The target was a DUF4351 domain-containing protein from Cyanobacteriota.

Target sequence: MTPAVVKPSSWLTTGIRVEKVNNLNLFKFTDELGLRMQELLDKKKADSLTPEEAAQLEAIGELDVIFSYINAIIASQA

Starting minibinder: MIDFELIFEEVFERMMLKYSGLDPESLKIVRREWRKLFKEFKAARKNGPSPEKEQAEIRLVLFFIVIMLDIMDDLAAKQRAREAKRELKQ

The two are predicted to dock like this:
């Protein structure tokens, strides 16, 4: 496939899920994307990220920040 | 009831802080595209929120916000490329 340009939107259909927590619908990573993020974080600690892997980690991290902020707003409205 | 319009607006304000280093022309594009996407989000929700469709509406919010994030990331990348070219000439 052609994931040469990795954007946060790359995972909209396959990397996110909505989970009901305390009757609130909150965003979570799928298990697959969560494991990928952990793998990239481990490589970063080992100083072994390629430029492509660094771009992936940044895009996943941006999505994580957005999820966390949206989830916080949802929780504050409850 | 979840205020999806508030979520959209507050997330955008946070994104504007993160990308405050974009040049003025890029910031004009960002504001224009955000306004366009916000109108499209509101049109997609035209008949109001429905408890049976809450999960779909939350996904819609995420969809439009992430499209906006892609636009801002693209503008930031183009700006970095222009800055890198100037440094090579010097």
């Amino acid at each position: 496939m052609t994931p040469a340009v990795v954007k946060p939107s790359s995972w909209l259909t396959t990397g996110i899920r909505v989970e009901k927590v305390n009757n609130l619908n909150l965003f979570k990573f799928t298990d697959e994307l969560g494991l990928r993020m952990q793998e990239l974080l481990d490589k970063k600690k080992a100083d072994s990220l390629t430029p492509e892997e660094a771009a992936q980690l940044e895009a996943i991290g941006e999505l994580d920040v957005i999820f966390s902020y949206i989830n916080a707003i949802i929780a504050s409205q409850a | 009831m979840i205020d999806f319009e508030l979520i959209f607006e507050e997330v955008f304000e946070r994104m504007m802080l993160k990308y405050s280093g974009l040049d003025p022309e890029s910031l004009k594009i960002v504001r224009r595209e955000w306004r366009k996407l916000f109108k499209e989000f509101k049109a997609a929700r035209k008949n109001g929120p429905s408890p049976e469709k809450e999960q779909a509406e939350i996904r819609l919010v995420l969809f439009f916000i992430v499209i906006m994030l892609d636009i801002m990331d693209d503008l930031a990348a183009k700006q970095r490329a222009r800055e890198a070219k100037r440094e090579l000439k010097q």

All structures and binding effects described here were computed, and none was measured in a lab.

The first variant carried Y19H, in the binder's first helix, where the tyrosine only grazed the target's E62. It scored below the reference, meaning the best design so far, which here was the starting one. Histidine made similarly faint contact, and the binder's I65 lost its packing against the target's I70, a knock-on change with no obvious cause.

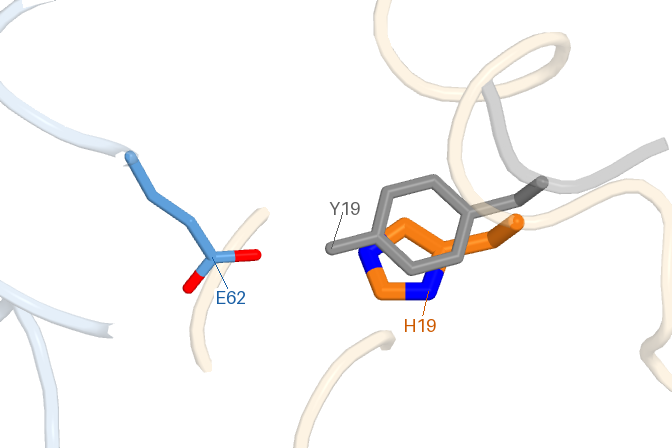
Y19H near the target's E62, with the old side chain in gray, the new one in orange and target residues in blue. Only one of the repeated predictions is pictured each time, with dashes for its possible hydrogen bonds; the text counts only contacts that most of the models share.

Next came R59E and D73A, both in the third helix. R59 had rested on the target's V18, while D73 sat near the like-charged target residue E62. Computed binding went down. Neither new residue held a steady contact, and the binder's M15 left the target's I66, although some packing appeared elsewhere. Any relief from removing the charge clash was apparently outweighed.

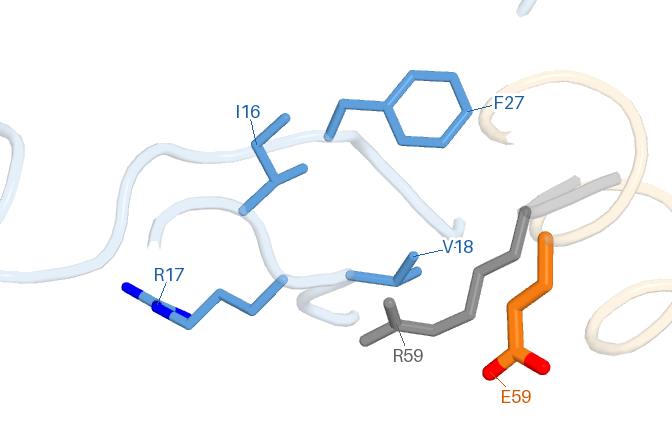
R59E beside target residues I16, R17, V18 and F27.

R14Y and L69F replaced an arginine lying against the target's Y69 and a leucine touching its P8 and E62. The pair came out behind in the prediction, with no reliable bound arrangement. Either aromatic ring may have been too bulky or rigid for its site.

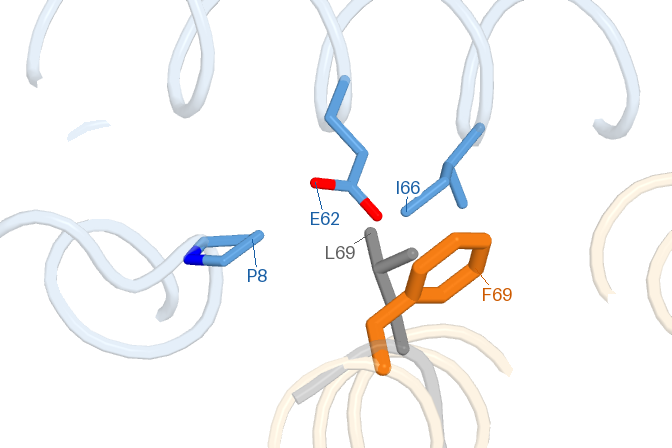
L69F with target residues P8, E62 and I66.

I7N changed a first-helix isoleucine that nestled against the target's I70 and I73. Computed binding fell sharply, and the model could no longer place the binder with confidence. A polar amide was probably a poor partner for those greasy side chains.

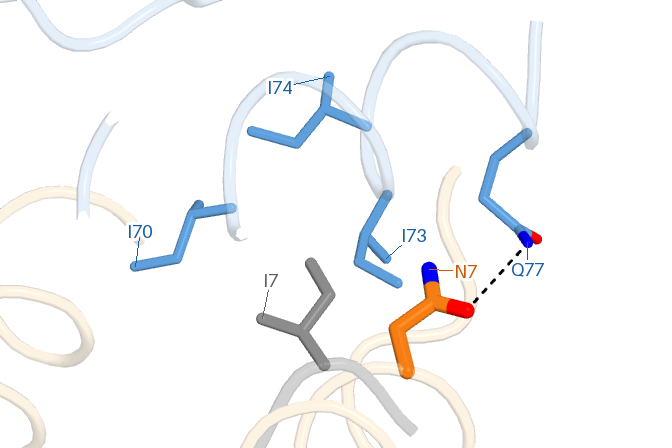
I7N among target residues I70, I73, I74 and Q77.

E10D and Y19R altered marginal contacts in the same helix: E10 brushed the target's Y69 and I73, and Y19 its E62. This variant scored far below the reference and had no dependable pose. Such light contacts did not explain so large a drop, though aspartate's weaker preference for helices might have contributed.

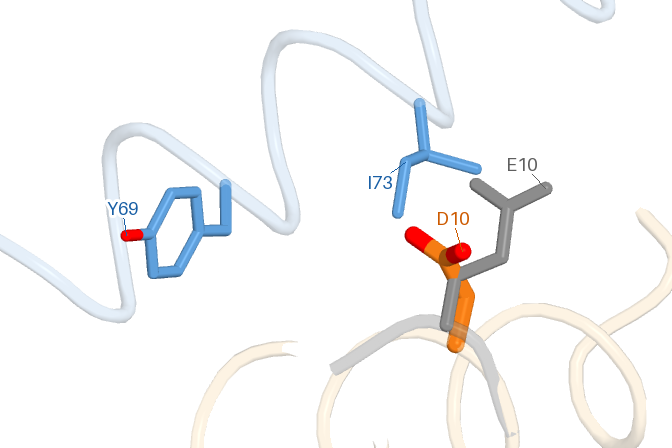
E10D next to target residues Y69 and I73.

D70V replaced a third-helix aspartate that packed against the target's K7 and S9 and hydrogen-bonded to both the side chain and backbone of S9. It came out far behind in the prediction, with its docking uncertain. Valine's side chain cannot accept hydrogen bonds, so the binder had likely lost a polar anchor.

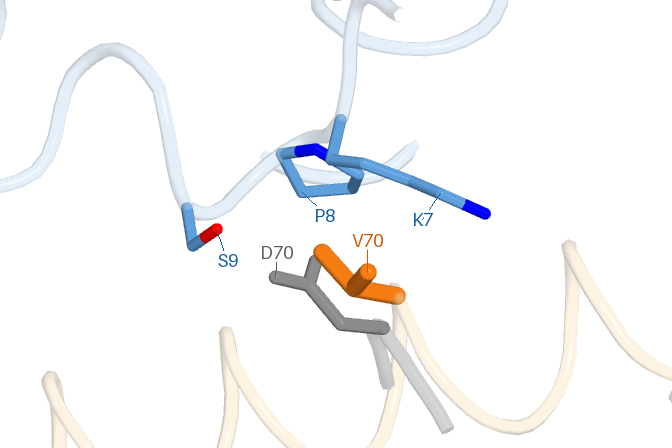
D70V laid onto the earlier design's pose, with target residues K7, P8 and S9.

The next variant combined I65L and D73V in the third helix. I65 had touched the target's I66 and I70, and D73 was the acid near its E62. Computed binding went up, and both mutations entered the reference. L65 kept the I70 contact, which the binder's V11 now shared, and V73 settled against the target's P8. Trading repulsion for nonpolar packing was a plausible benefit, but neither mutation was tested alone.

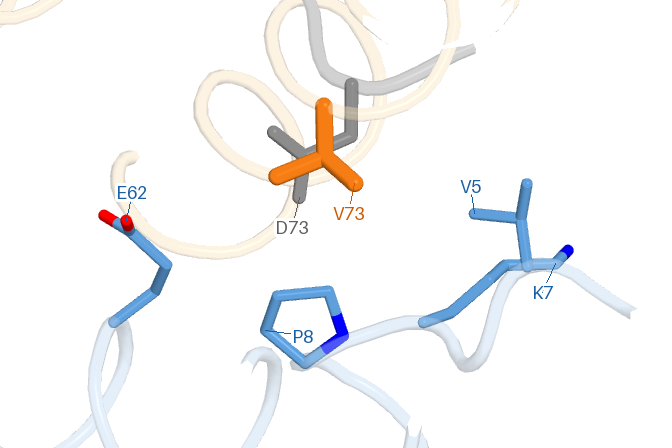
D73V with target residues V5, K7, P8 and E62.

I58L reshaped a third-helix side chain lying against the target's N25, F27 and I74. It scored above the reference and was carried forward. Leucine kept the same partners, while the binder's L62 gained packing on the target's I70. Moving the branch point away from the backbone may have let this hydrophobic cluster fit more snugly.

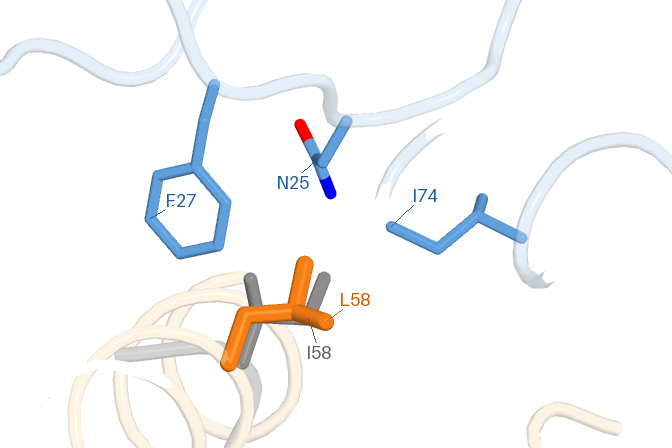
I58L against target residues N25, F27 and I74.

G21D fell in a binder loop with no lasting target contact. Computed binding stayed about level, and the reference was unchanged. The aspartate found no partner either, which probably explained the indifference.

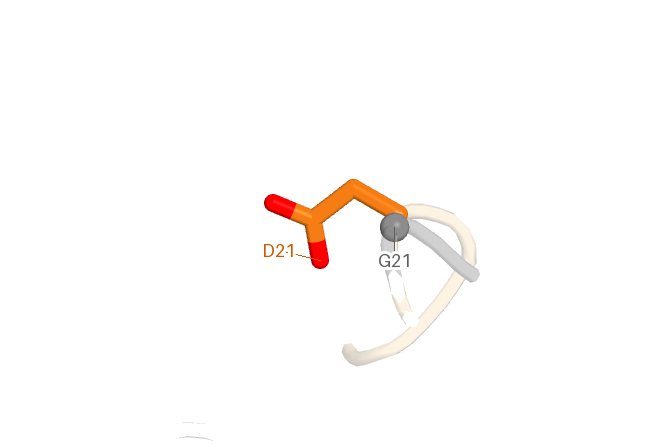
G21D, with no target residue close enough to be drawn.

R59F and D70L put hydrophobic residues in place of the arginine near the target's V18 and the aspartate bonded to its S9. The prediction put this variant far behind, without a trustworthy pose. Losing the S9 hydrogen bonds was the likely problem, as with D70V, though the phenylalanine could have added to it.

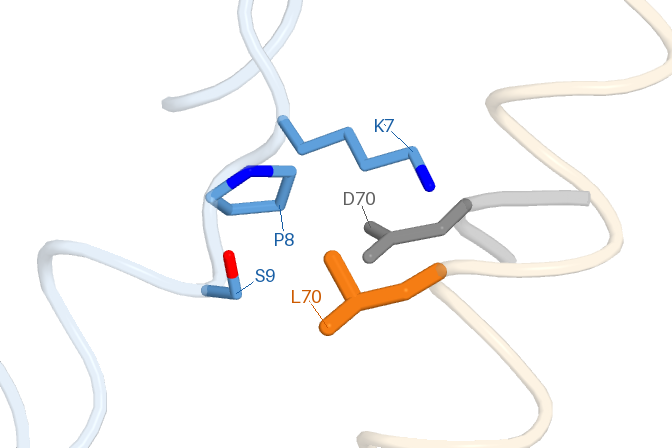
D70L beside target residues K7, P8 and S9.

R45H changed a second-helix residue with no steady target contact, and came with L69V, whose leucine reached the target's P8, E62 and I66. Computed binding dropped. H45 made no stable contact, V69 kept only I66, and the binder's M15 lost its own hold on that residue. Valine seemed too short to fill the site.

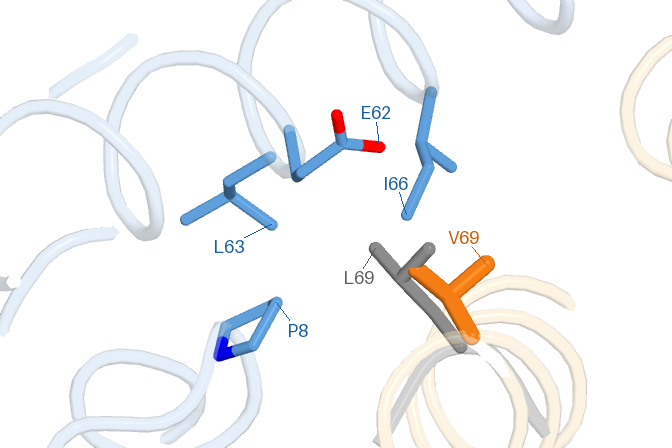
L69V with target residues P8, E62, L63 and I66.

K18R and Q55V followed. K18, in the first helix, formed a salt bridge with the target's E62, and Q55, in the third, leaned on its V18. The variant came out ahead in the prediction and became the reference. R18 kept the bridge and added packing on the target's E62 and V65, V55 touched its V18 and N25, and the binder's R14 reached its I73. Arginine's broader tip and valine's compact nonpolar surface could each have helped.

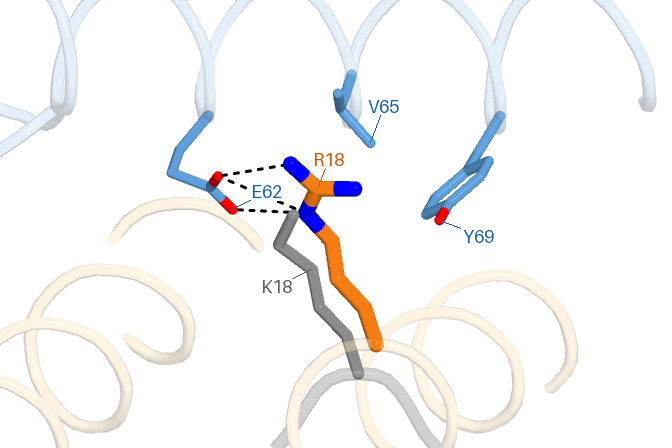
K18R near target residues E62, V65 and Y69.

R14Q removed the charge from the first-helix residue now lying across the target's Y69 and I73. It scored about even with the reference and was not kept. Glutamine retained only the Y69 contact, suggesting that neither the charge nor the reach to I73 mattered much.

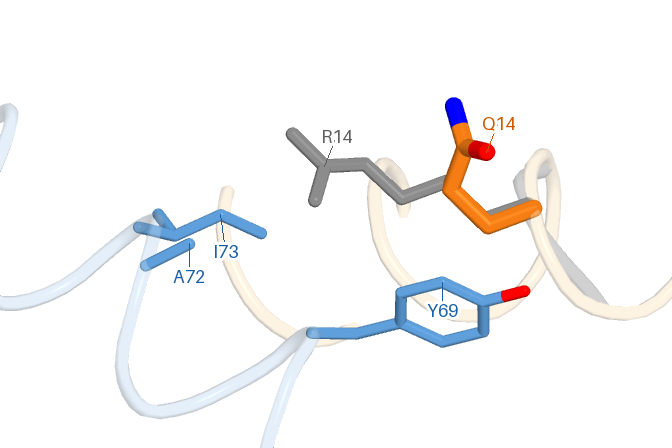
R14Q with target residues Y69, A72 and I73.

I67L and D70G, both in the third helix, changed an isoleucine that skimmed the target's S9 and the aspartate hydrogen-bonded to it. Computed binding plunged, and no convincing pose emerged. I67L could not be judged separately, but every replacement of D70 had now removed those bonds and accompanied a large loss. Glycine may also have loosened the helix.

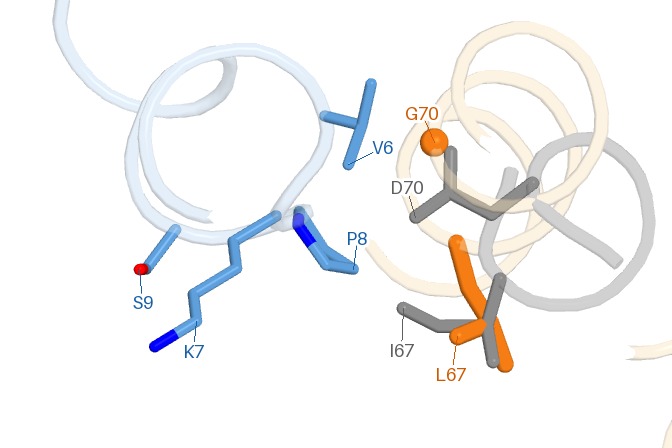
D70G and I67L beside target residues V6, K7, P8 and S9.

R14Q was then paired with R45H, changing the arginine on the target's Y69 and I73 and another that had no steady partner. The prediction showed little difference, so the reference stood. Q14 held Y69, and H45 stayed unengaged. This pointed to L69V as the likelier cause of the earlier decline involving R45H.

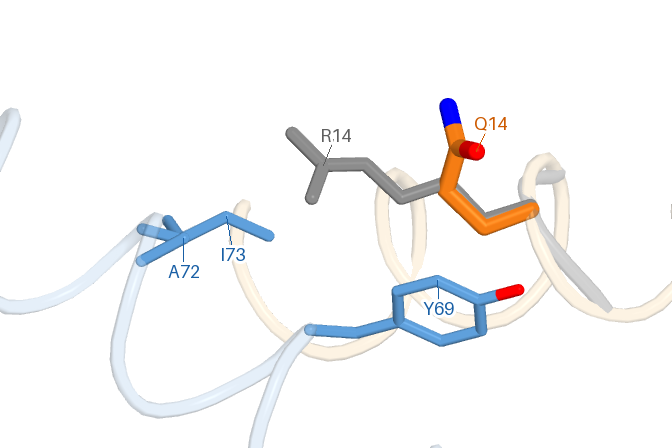
R14Q, from the variant with R45H, near target residues Y69, A72 and I73.

Another variant joined R14Q, at that same Y69 and I73 contact, with A43K, at a second-helix position making no regular contact. It roughly tied with the reference in the prediction and was not adopted. Q14 again kept Y69 and K43 found no partner. The binder's V66 lost its contact with the target's L63, apparently at little cost.

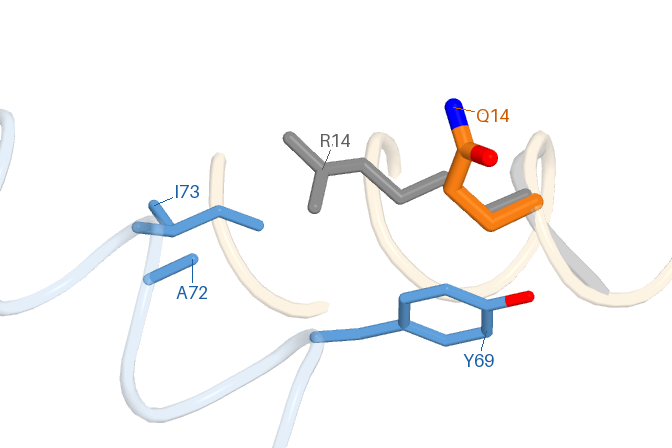
R14Q, from the variant with A43K, near target residues Y69, A72 and I73.

L65F enlarged the third-helix leucine resting on the target's I70. It scored below the reference. Phenylalanine merely brushed the target's I66, and the binder's L62 and V66 lost touch with the target's L12 and L63, respectively, although the binder's M15 picked up the target's Y69. The ring probably fitted poorly and disturbed its neighbors.

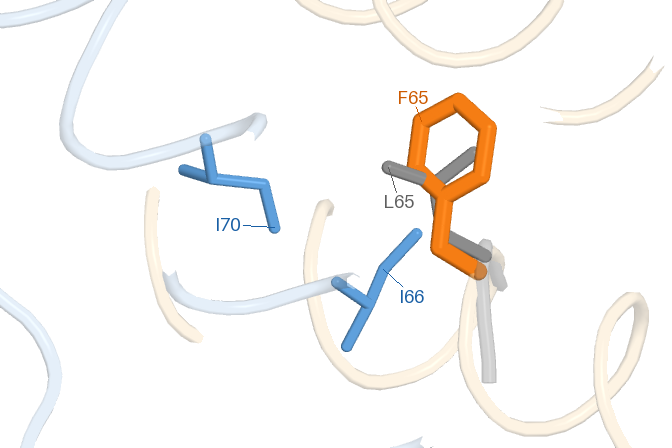
L65F with target residues I66 and I70.

E54R and R59E reversed charges in the third helix. E54 had hydrogen-bonded to the target's N25, while R59 now only skirted its I16, R17, V18 and F27. Computed binding went down. R54 had no steady contact, and E59 lightly touched V18 and F27. The lost hydrogen bond offered one explanation, but R59E had also appeared in an earlier variant that fell behind.

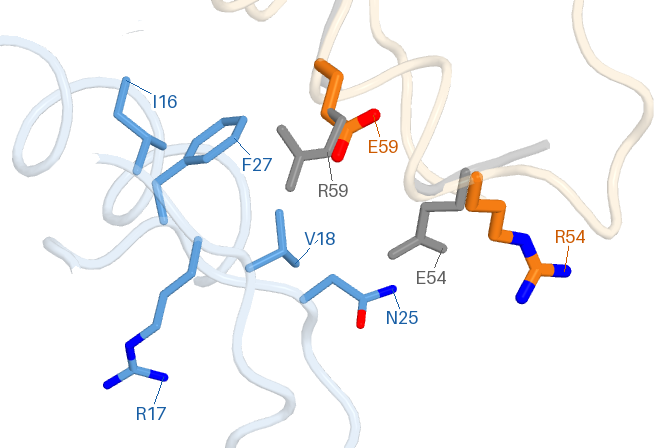
R59E and E54R with target residues I16, R17, V18, N25 and F27.

M15E and L58I changed a first-helix methionine packed on the target's I66 and the leucine against its N25, F27 and I74. The pair came out far behind in the prediction. E15 still touched I66 but brought negative charge close to the target's E62. I58 traded I74 for the target's V18, while the binder's V55 lost its packing and R14 slipped off the target's I73. Charge repulsion likely compounded the reversal of the earlier I58L gain.

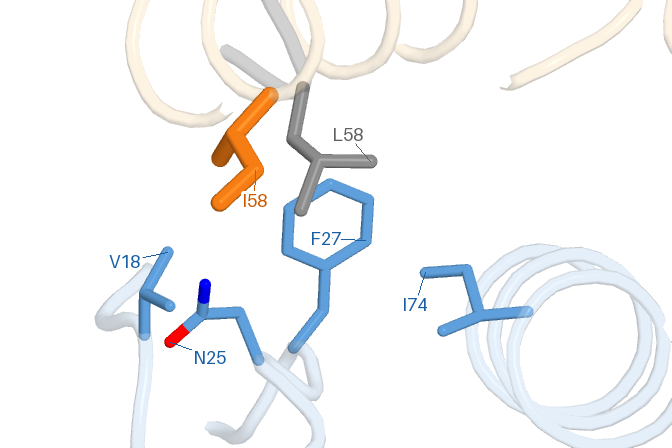
L58I among target residues V18, N25, F27 and I74.

The best design overall carried K18R, Q55V, I58L, I65L and D73V. It scored far above the start in predicted binding, with a confidently modelled interface.

Final sequence: MIDFELIFEEVFERMMLRYSGLDPESLKIVRREWRKLFKEFKAARKNGPSPEKEVAELRLVLFFLVIMLDIMVDLAAKQRAREAKRELKQ

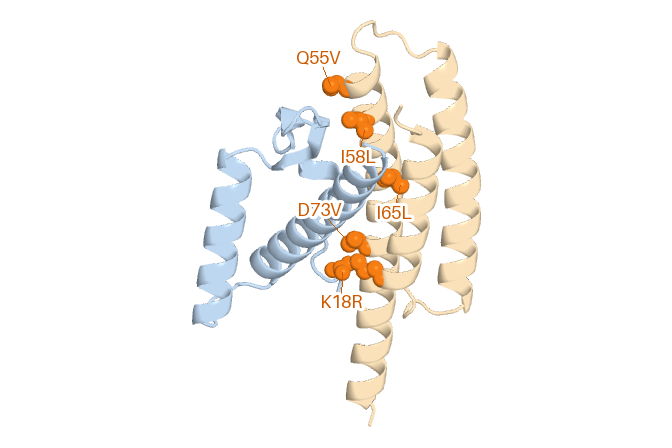
The final complex, with the target in pale blue, the binder in pale orange and side chains that differ from the start as orange spheres.

The predictions favored a binder whose first and third helices covered the target's hydrophobic surface with well-sized aliphatic side chains: I7 on the target's I70 and I73, L58 on its F27 and I74, L65 on its I70, and L69 across its P8, E62 and I66. The binder's L62, F63 and V66 also packed there but were never varied. Valines at binder positions 55 and 73 suited the edges, though each arrived with another mutation.

Among polar contacts, the predictions most strongly favored keeping the binder's D70 bonded to the target's S9. They also supported R18 and Y19 facing the target's E62 and, less clearly, E54 bonded to its N25. Binder position 14 tolerated glutamine, and positions 21, 43 and 45 accepted the changes tried. The features to avoid, as modelled, were a polar residue at binder position 7, an aromatic ring at 65, loss of the aspartate at 70 and, on evidence from paired mutations, a larger or smaller residue at 69 or acids at 15, 59 and 73.